Q: The target is initiation factor 2B from unclassified Theionarchaea, possibly just one domain of it: MRIEDDHLSGAAVLTERALDYLFTLADREYPSVDDFLSFLRKECLKLSESQKSMVSLRHELSHVMCSVEKAKEEKEKGKRKETEEILEELKQVLRQSATERLHCLREAEITIIQTGTSLIKEGSLLLTHSRSSTVEKILLHAYQKKSFHVIVTESRPNFEGNLLAEVLGKAGIPVTLIVDAAASFFNPDVVLVGADSITPEYVINKIGTRFLAACFPIYVACSANKFTEEEVIIEEKDPAEVLTEQYENVTIRNYYFDRTPLKLIAGFITEHGILTPEKVKSLYFH

The starting design is a 66-residue minibinder: NRREERLFYTRIVFEMDRLIDATKLSSDKRVRLYFIILKIDFAVSQGESRETIEKLIEEFFEVLEE

The two are predicted to dock like this:
């Protein structure tokens, strides 16, 4: 499945796939350095625009693009080299940069998994919403050491929570799968979710996260590359995913994401520790 | 050096992740492979020996090919 068409995978998975895609572009032939860079810029823009709420995707692609452009300036500035030599060197910079970013992401994720595991107590009840690969890994890792029960919402309109419930259940974790609105029937010890982005004002995550934050203290597992001062646009999605039928005088609206004020977040589980909303603001926002 | 070795294994682990998604697998096999990937990611992150990491990679492909 193309990255642009994937509506089930979370930001971390899609970001890694995007980095790999850029890595593979080094294996193609290009007429010139300028054609290579132009194509690379076009592909970065296309991927970033396909998943606008996922700022980690934009941040990592921009990091790689900047590394290649900087290397081009340096290689052309002070040396007489043939265009083909410069092109091959830039392809290697692309490969190396994409791999270094992938490594950094996986290093950060291991730290987040370890920190998130420390929040989970023996015999506790957890609730999670949507399918964050980071939360999934926290739960899988923690269950090797502790017993607990997980409530998983189905996560309309895409039902990615059903996929998470299947994985966790196969791993031997006791799971209760619910419709999203049933969360208030339970008293979870920890509510743990991912995020697509974090702005100075709010967390952007799967639609329904705002309602959960009204009912429970929520912990957000996220890497620092999801913090942004840029405006994050929440786009409407295909109304047919809510209901395919048409009724007279009825308008169907569909959203994948919502906004949760930072003050409602109990803590951000990051590679730098568990941070309060105030600490996040002081470290990442000015 | 160790940094280059870790980058090498990072690339391999990512490709193994993609194999899980690209392959028609039973739920049991998929979960078993996810656990092995997680073990490898931890081993790479902790700087464990080449032998340890390569045994886990071997285990992954043995499970995949069952």
């Amino acid at each position: 499945m193309r990255i642009e068409d994937d509506h089930l995978s979370g930001a971390a998975v899609l970001t890694e796939r995007a980095l790999d895609y850029l890595f593979t572009l080094a294996d193609r032939e290009y007429p010139s350095v300028d054609d290579f860079l132009s194509f690379l810029r076009k592909e970065c823009l296309k991927l970033s625009e396909s998943q606008k709420s996922m700022v980690s995707l934009r941040h990592e692609l921009s990091h790689v693009m900047c590394s290649v452009e900087k290397a081009k300036e340096e290689k052309e500035k002070g040396k007489r080299k043939e265009t083909e030599e410069i092109l091959e060197e830039l392809k290697q910079v692309l490969r190396q940069s994409a791999t270094e970013r992938l490594h950094c992401l996986r290093e950060a994720e291991i730290t987040i998994i370890q920190t998130g595991t420390s929040l989970i107590k023996e015999g506790s009840l957890l609730l999670t919403h949507s399918r964050s690969s980071t939360v999934e890994k926290i739960l899988l890792h923690a269950y090797q050491k502790k017993s607990f029960h997980v409530i998983v919402t189905e996560s309309r309109p895409n039902f990615e929570g059903n996929l998470l419930a299947e994985v966790l259940g196969k791993a031997g974790i006791p799971v209760t799968l619910i419709v999203d609105a049933a969360a208030s029937f339970f008293n979870p010890d920890v509510v743990l979710v991912g995020a697509d982005s974090i702005t100075p004002e709010y967390v952007i995550n799967k639609i329904g996260t705002r309602f959960l934050a009204a009912c429970f203290p929520i912990y957000v597992a996220c890497s620092a590359n999801k913090f942004t001062e840029e405006e994050v646009i929440i786009e409407e999605k295909d109304p047919a995913e809510v209901l395919t039928e048409q009724y007279e005088n009825v308008t169907i609206r569909n959203y994948y994401f919502d906004r949760t004020p930072l003050k409602l977040i109990a803590g951000f589980i990051t590679e730098h520790g568990i941070l309060t909303p105030e600490k996040v603001k002081s470290l990442y926002f000015h | 050096n160790r940094r280059e070795e870790r980058l090498f294994y990072t690339r391999i682990v990512f490709e193994m992740d993609r194999l899980i998604d690209a392959t028609k697998l039973s739920s049991d096999k998929r979960v078993r492979l996810y656990f092995i990937i997680l073990k490898i990611d931890f081993a790479v992150s902790q700087g464990e020996s080449r032998e340890t990491i390569e045994k886990l990679i071997e285990e992954f492909f043995e499970v995949l090919e069952e």

Where do they meet?

A: On a mostly helical surface. The binder's first helix lies against the target's Glu16 to Phe23 and Thr99 to Arg106. Its second runs past the target's Ile110, His141 and Lys170. All structures and binding effects here come from computation, not measurement.

Q: Round one is R3T/D28S. The binder's Arg3 forms a salt bridge with the target's Glu100, and its Asp28 grazes Lys170. True or false: the variant would outperform the starting design.

A: False, it is predicted to fall far short, with no reliable placement on the target. The contacts don't reveal which swap matters.

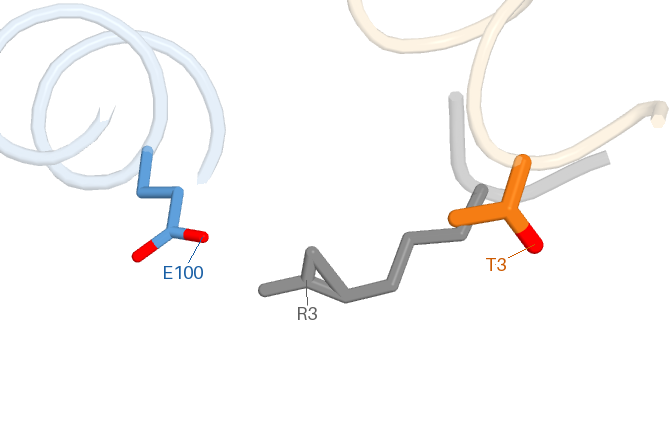
R3T overlaid on the earlier pose near the target's Glu100, with the old side chain gray, the new one orange and target residues blue. Only one of the repeated predictions is pictured each time, with dashes for its possible hydrogen bonds; the description keeps to bonds found in a majority of the models.

Q: Does F35L/Q46G weaken or strengthen the association? The binder's Phe35 rests on the target's Leu140, Gln144 and Ala171, while Gln46 brushes Gln114.

A: Neither, as modelled. Leu35 only skims the target's Leu140 and Gln144, and Gly46 makes no lasting contact, so a ring at 35 seems dispensable.

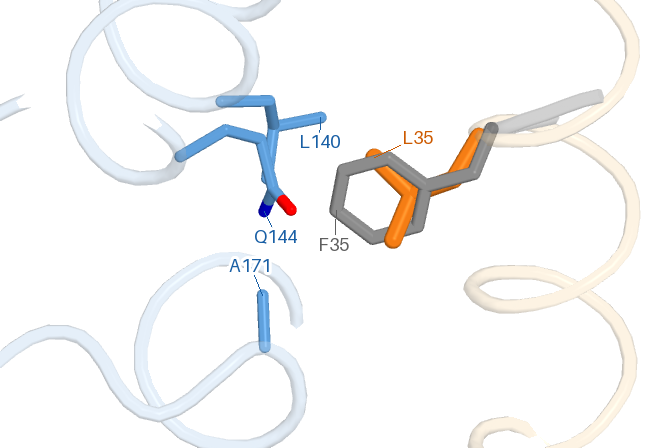
F35L beside the target's Leu140, Gln144 and Ala171.

Q: D28L/F35Y replaces the same Asp28 and Phe35. What affinity change is expected?

A: None to speak of. Leu28 still grazes the target's Lys170. Tyr35 keeps the ring's packing and hydrogen-bonds to the target's Gln144 and Leu140 backbone, and the binder's Leu38 gains contact with Lys137. Even so, the starting design stays.

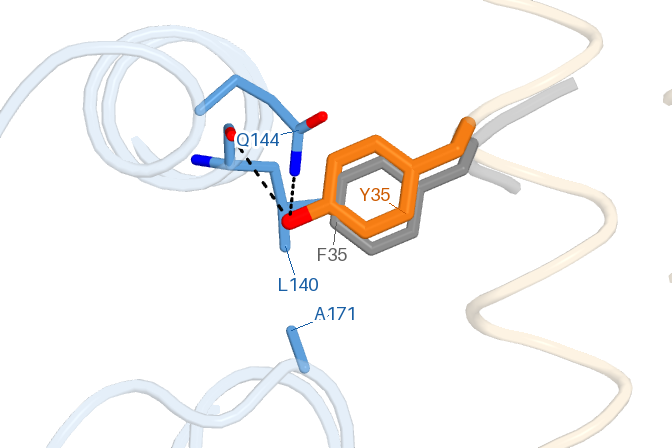
F35Y with the target's Leu140, Gln144 and Ala171.

Q: The binder's Leu7 nestles against the target's Thr99, Glu100 and His103. True or false: L7N would outperform the best design so far.

A: False, predicted binding is much worse, and no convincing pose emerges. Small, polar asparagine probably cannot replace leucine's hydrophobic packing.

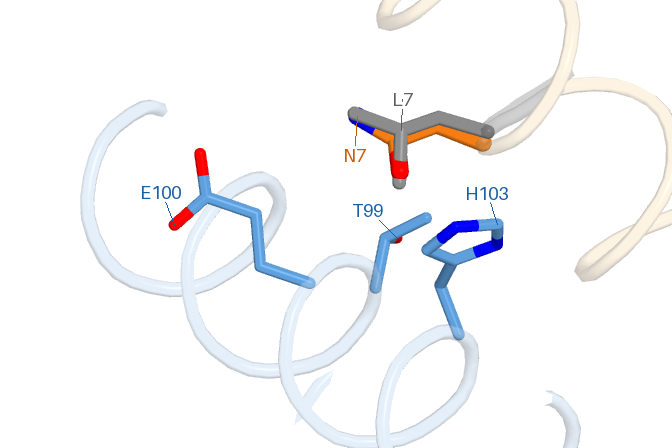
L7N overlaid on the earlier pose near the target's Thr99, Glu100 and His103.

Q: The binder's Val44 just reaches the target's Glu107. Does V44I weaken or strengthen the association?

A: It is predicted to strengthen it, and becomes the best design so far. Ile44 lightly touches the target's His103 instead, too faint a contact to explain the gain.

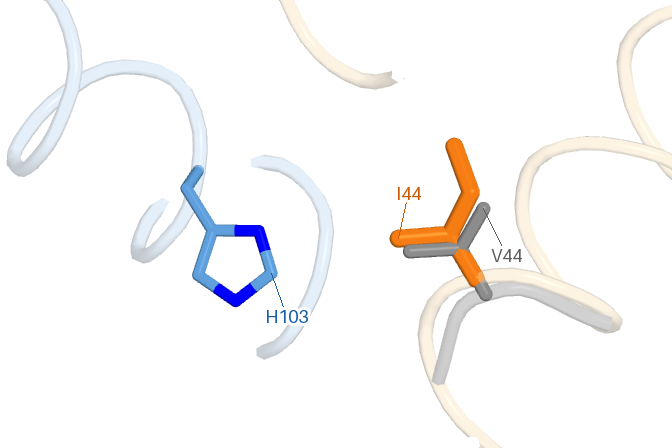
V44I near the target's His103.

Q: Next is F35Y alone, where Phe35 still rests on the target's Leu140, Gln144 and Ala171. What affinity change is expected?

A: An increase, so Tyr35 joins Ile44. The packing persists, and the hydroxyl bonds to the target's Leu140 backbone, plausibly anchoring the ring. Round three had that bond without a gain, but it also carried Leu28 and lacked Ile44.

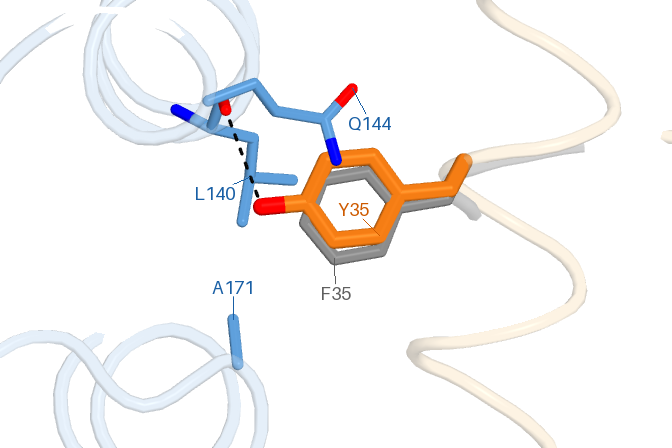
F35Y against the target's Leu140, Gln144 and Ala171.

Q: In V13A/F14Y, the binder's Val13 leans on the target's Arg106, and Phe14 on Glu16, Arg17, Asp20 and Leu102. True or false: this would outperform the best design so far.

A: False, the two are predicted to tie, so neither swap is kept. Tyr14 holds the same partners, Ala13 hardly reaches Arg106, and the binder's Arg6 leaves the target's His103. Preserving the ring may be what counts.

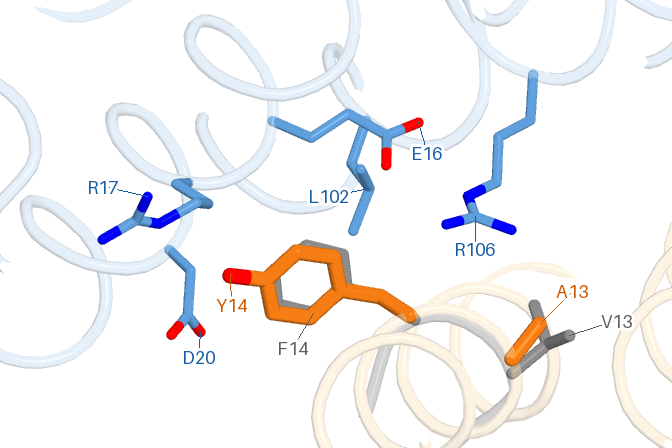
V13A/F14Y with the target's Glu16, Arg17, Asp20, Leu102 and Arg106.

Q: The binder's Arg18 lies against the target's Arg17, despite their like charges. Does R18A weaken or strengthen the association?

A: It weakens it sharply in the prediction, leaving no dependable pose. Arginines can stack, so the lost packing may outweigh any relief from repulsion.

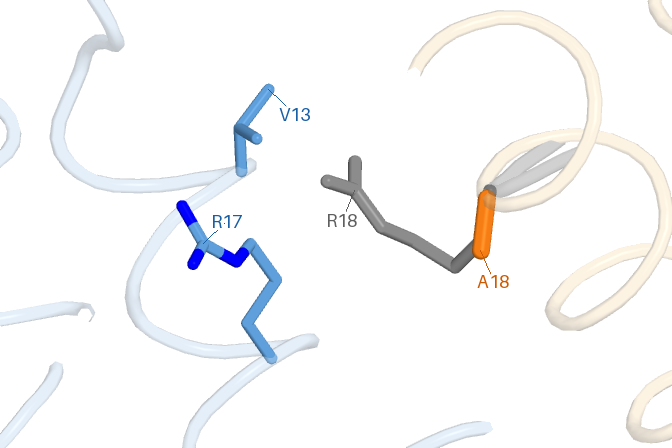
R18A overlaid on the earlier pose near the target's Val13 and Arg17.

Q: The binder's Arg3 now only brushes the target's Glu100. What affinity change is expected for R3S?

A: Essentially none, and Arg3 stays. Ser3 has no persistent partner, and the binder's Ser27 loses its packing against the target's Glu166. Arg3 seems unnecessary here, which cautions against blaming round one on its loss alone.

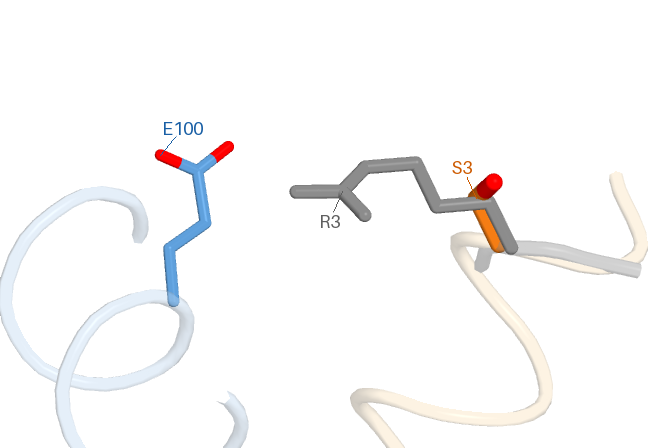
R3S near the target's Glu100.

Q: F14W replaces the binder's ring beside the target's Glu16, Arg17, Asp20 and Leu102. True or false: it would outperform the best design so far.

A: False, it is computed to bind far worse, with no trustworthy pose. Since tyrosine is accommodated, tryptophan's double ring is probably too bulky.

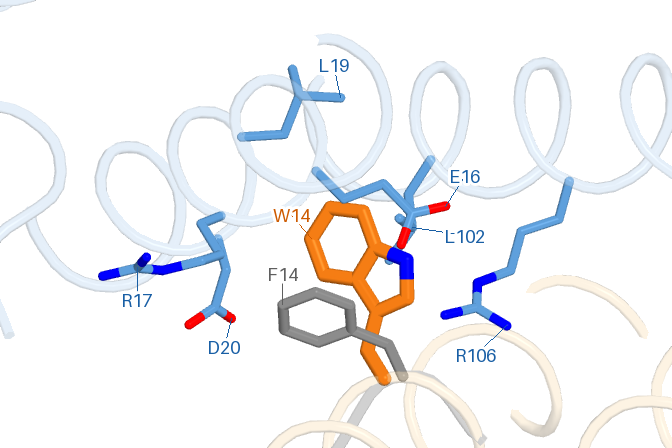
F14W overlaid on the earlier pose near the target's Glu16, Arg17, Leu19, Asp20, Leu102 and Arg106.

Q: Does L7H/D17K weaken or strengthen the association? The binder's Leu7 sits on the target's Thr99, Glu100 and His103, and Asp17 pairs with Arg106 near the like-charged Glu16.

A: It is predicted to weaken it greatly, and the placement becomes uncertain. Histidine makes position 7 polar, and lysine would put a positive charge by the target's Arg106. Either could be responsible.

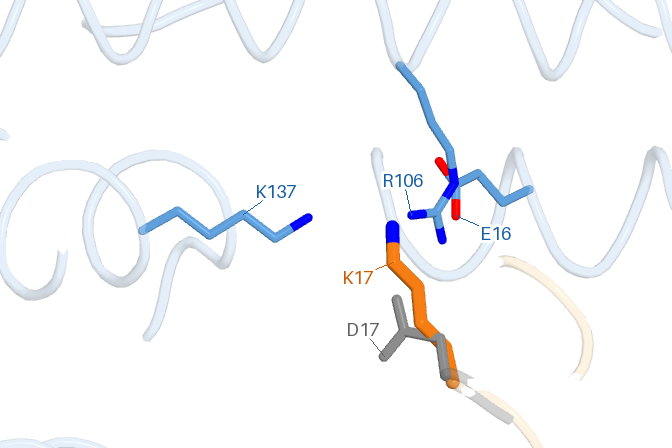
D17K overlaid on the earlier pose near the target's Glu16, Arg106 and Lys137.

Q: The binder's Tyr34 rests on the target's Val167. What affinity change is expected for Y34K?

A: A large decrease. The binder adopts another pose, with Lys34 against the target's Leu45. A charged, flexible chain probably covers Val167 less well than a ring.

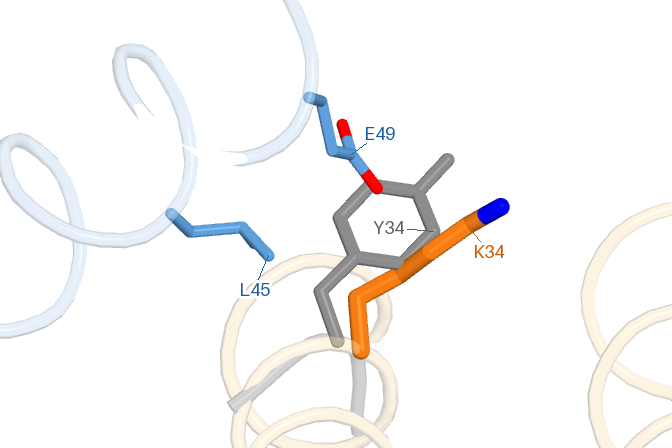
Y34K, with the two binders superimposed, near the target's Leu45 and Glu49.

Q: The binder's Phe42 fits among the target's Ile110, Ile113, Gln114 and His141. True or false: F42H would outperform the best design so far.

A: False, it is predicted to trail badly. His42 only skims Ile110 and Gln114, while the binder's Arg6, Asp28 and Tyr34 lose their packing on the target. This partly greasy patch appears to need a hydrophobic ring.

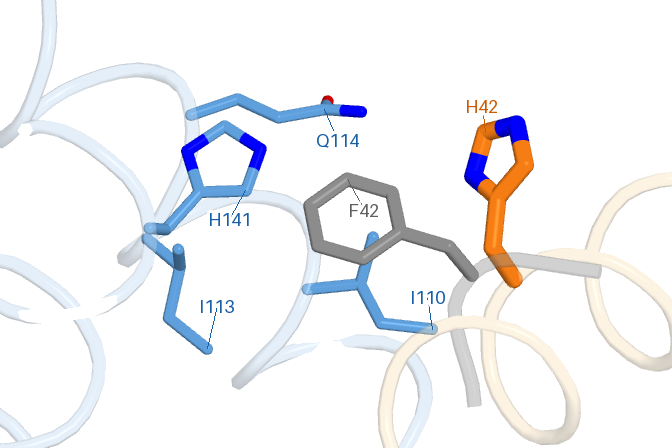
F42H among the target's Ile110, Ile113, Gln114 and His141.

Q: The binder's Ile37 makes glancing contact with the target's Arg106. Does I37E weaken or strengthen the association?

A: It weakens it severely, as modelled, and no credible pose remains. So slight a contact doesn't explain this. Perhaps isoleucine supports the binder's own fold.

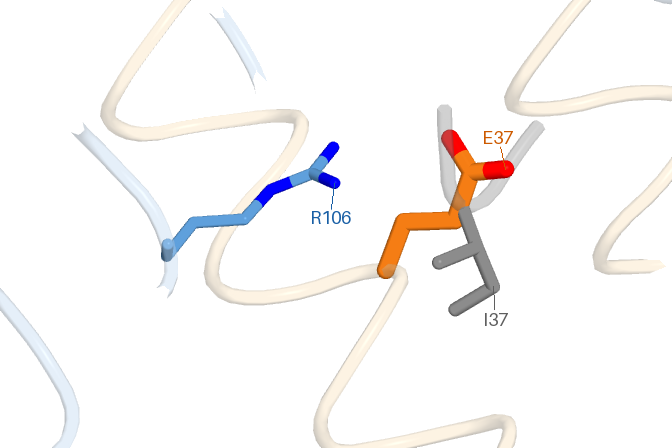
I37E near the target's Arg106.

Q: In S27M/S45A, the binder's Ser27 hydrogen-bonds to the target's Glu166 and lies against it and Lys170, while Ser45 touches Ile110. What affinity change is expected?

A: An increase, and both swaps carry forward. Met27 loses the hydrogen bond but spreads across the target's Glu166, Val167 and Lys170. Ala45 offers Ile110 a nonpolar surface. Either or both may help.

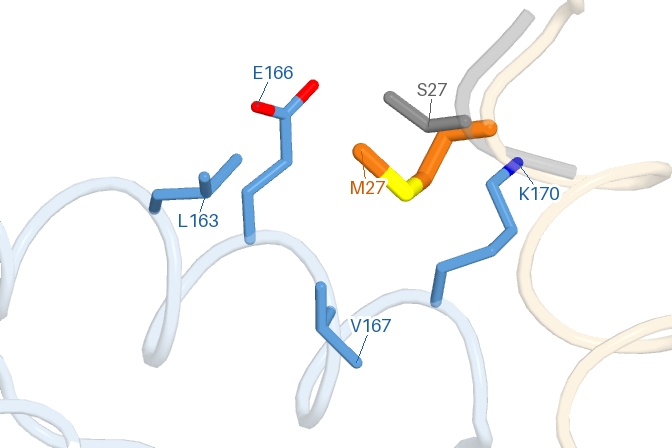
S27M with the target's Leu163, Glu166, Val167 and Lys170.

Q: The binder's Phe14 now rests on the target's Glu16, Asp20 and Leu102. True or false: F14Y alone would outperform the best design so far.

A: False, the prediction is a tie, and Phe14 stays. Tyrosine has the same neighbors, and its hydroxyl apparently adds nothing.

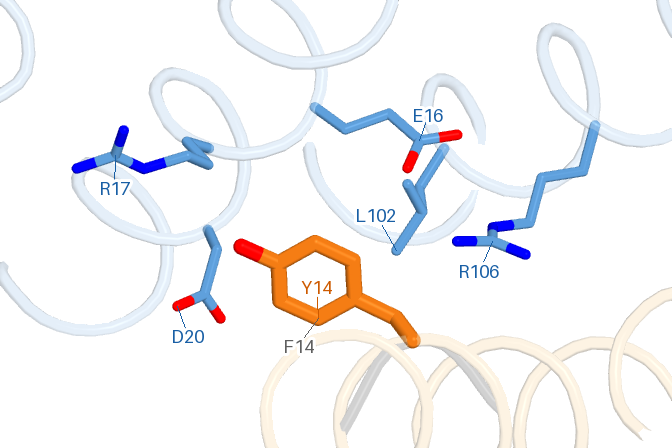
F14Y with the target's Glu16, Arg17, Asp20, Leu102 and Arg106.

Q: Does R6A/D17E weaken or strengthen the association? The binder's Arg6 now forms a salt bridge with the target's Glu107, and Asp17 with Arg106.

A: Neither, by prediction, so the pair is not kept. Ala6 merely brushes the target's His103, and the binder's Tyr34 slips off Val167. Glu17 keeps the Arg106 bridge, still near Glu16, suggesting either acid serves.

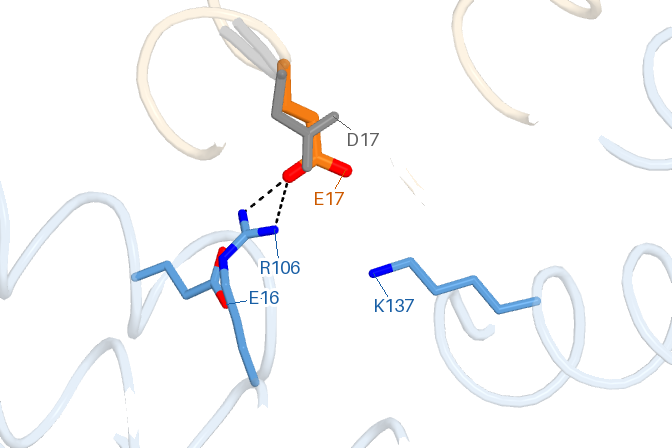
D17E with the target's Glu16, Arg106 and Lys137.

Q: Which design is best overall?

A: The one carrying S27M/F35Y/V44I/S45A. It is predicted to bind far better than the start, with a confidently modelled interface.

Its sequence is: NRREERLFYTRIVFEMDRLIDATKLSMDKRVRLYYIILKIDFAIAQGESRETIEKLIEEFFEVLEE

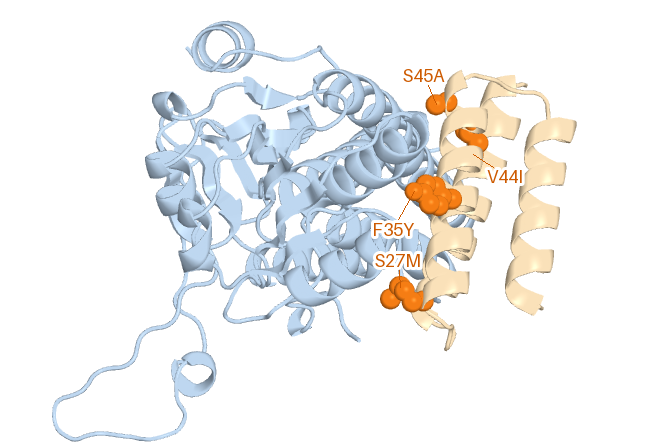
The final complex, with the target pale blue, the binder pale orange and side chains that differ from the start as orange spheres.

Q: What does this target want from a binder?

A: On the binder's first helix, the predictions favor leucine at 7 against the target's Thr99 and His103, phenylalanine or tyrosine at 14 by Leu102, and arginine at 18 against Arg17. An acid at 17 seems to suit the target's Arg106. The binder's Arg3 and Arg6 look more negotiable.

On the second helix, they favor phenylalanine at 42 against the target's Ile110 and Ile113, tyrosine at 34 by Val167, and tyrosine at 35 reaching the Leu140 backbone. They also favor isoleucine at 37 and 44, for less evident reasons, and Met27 with Ala45 as a pair.

They argue against polar replacements at binder positions 7 and 42, charges at 34 and 37, tryptophan at 14, and trimming Arg18 to alanine.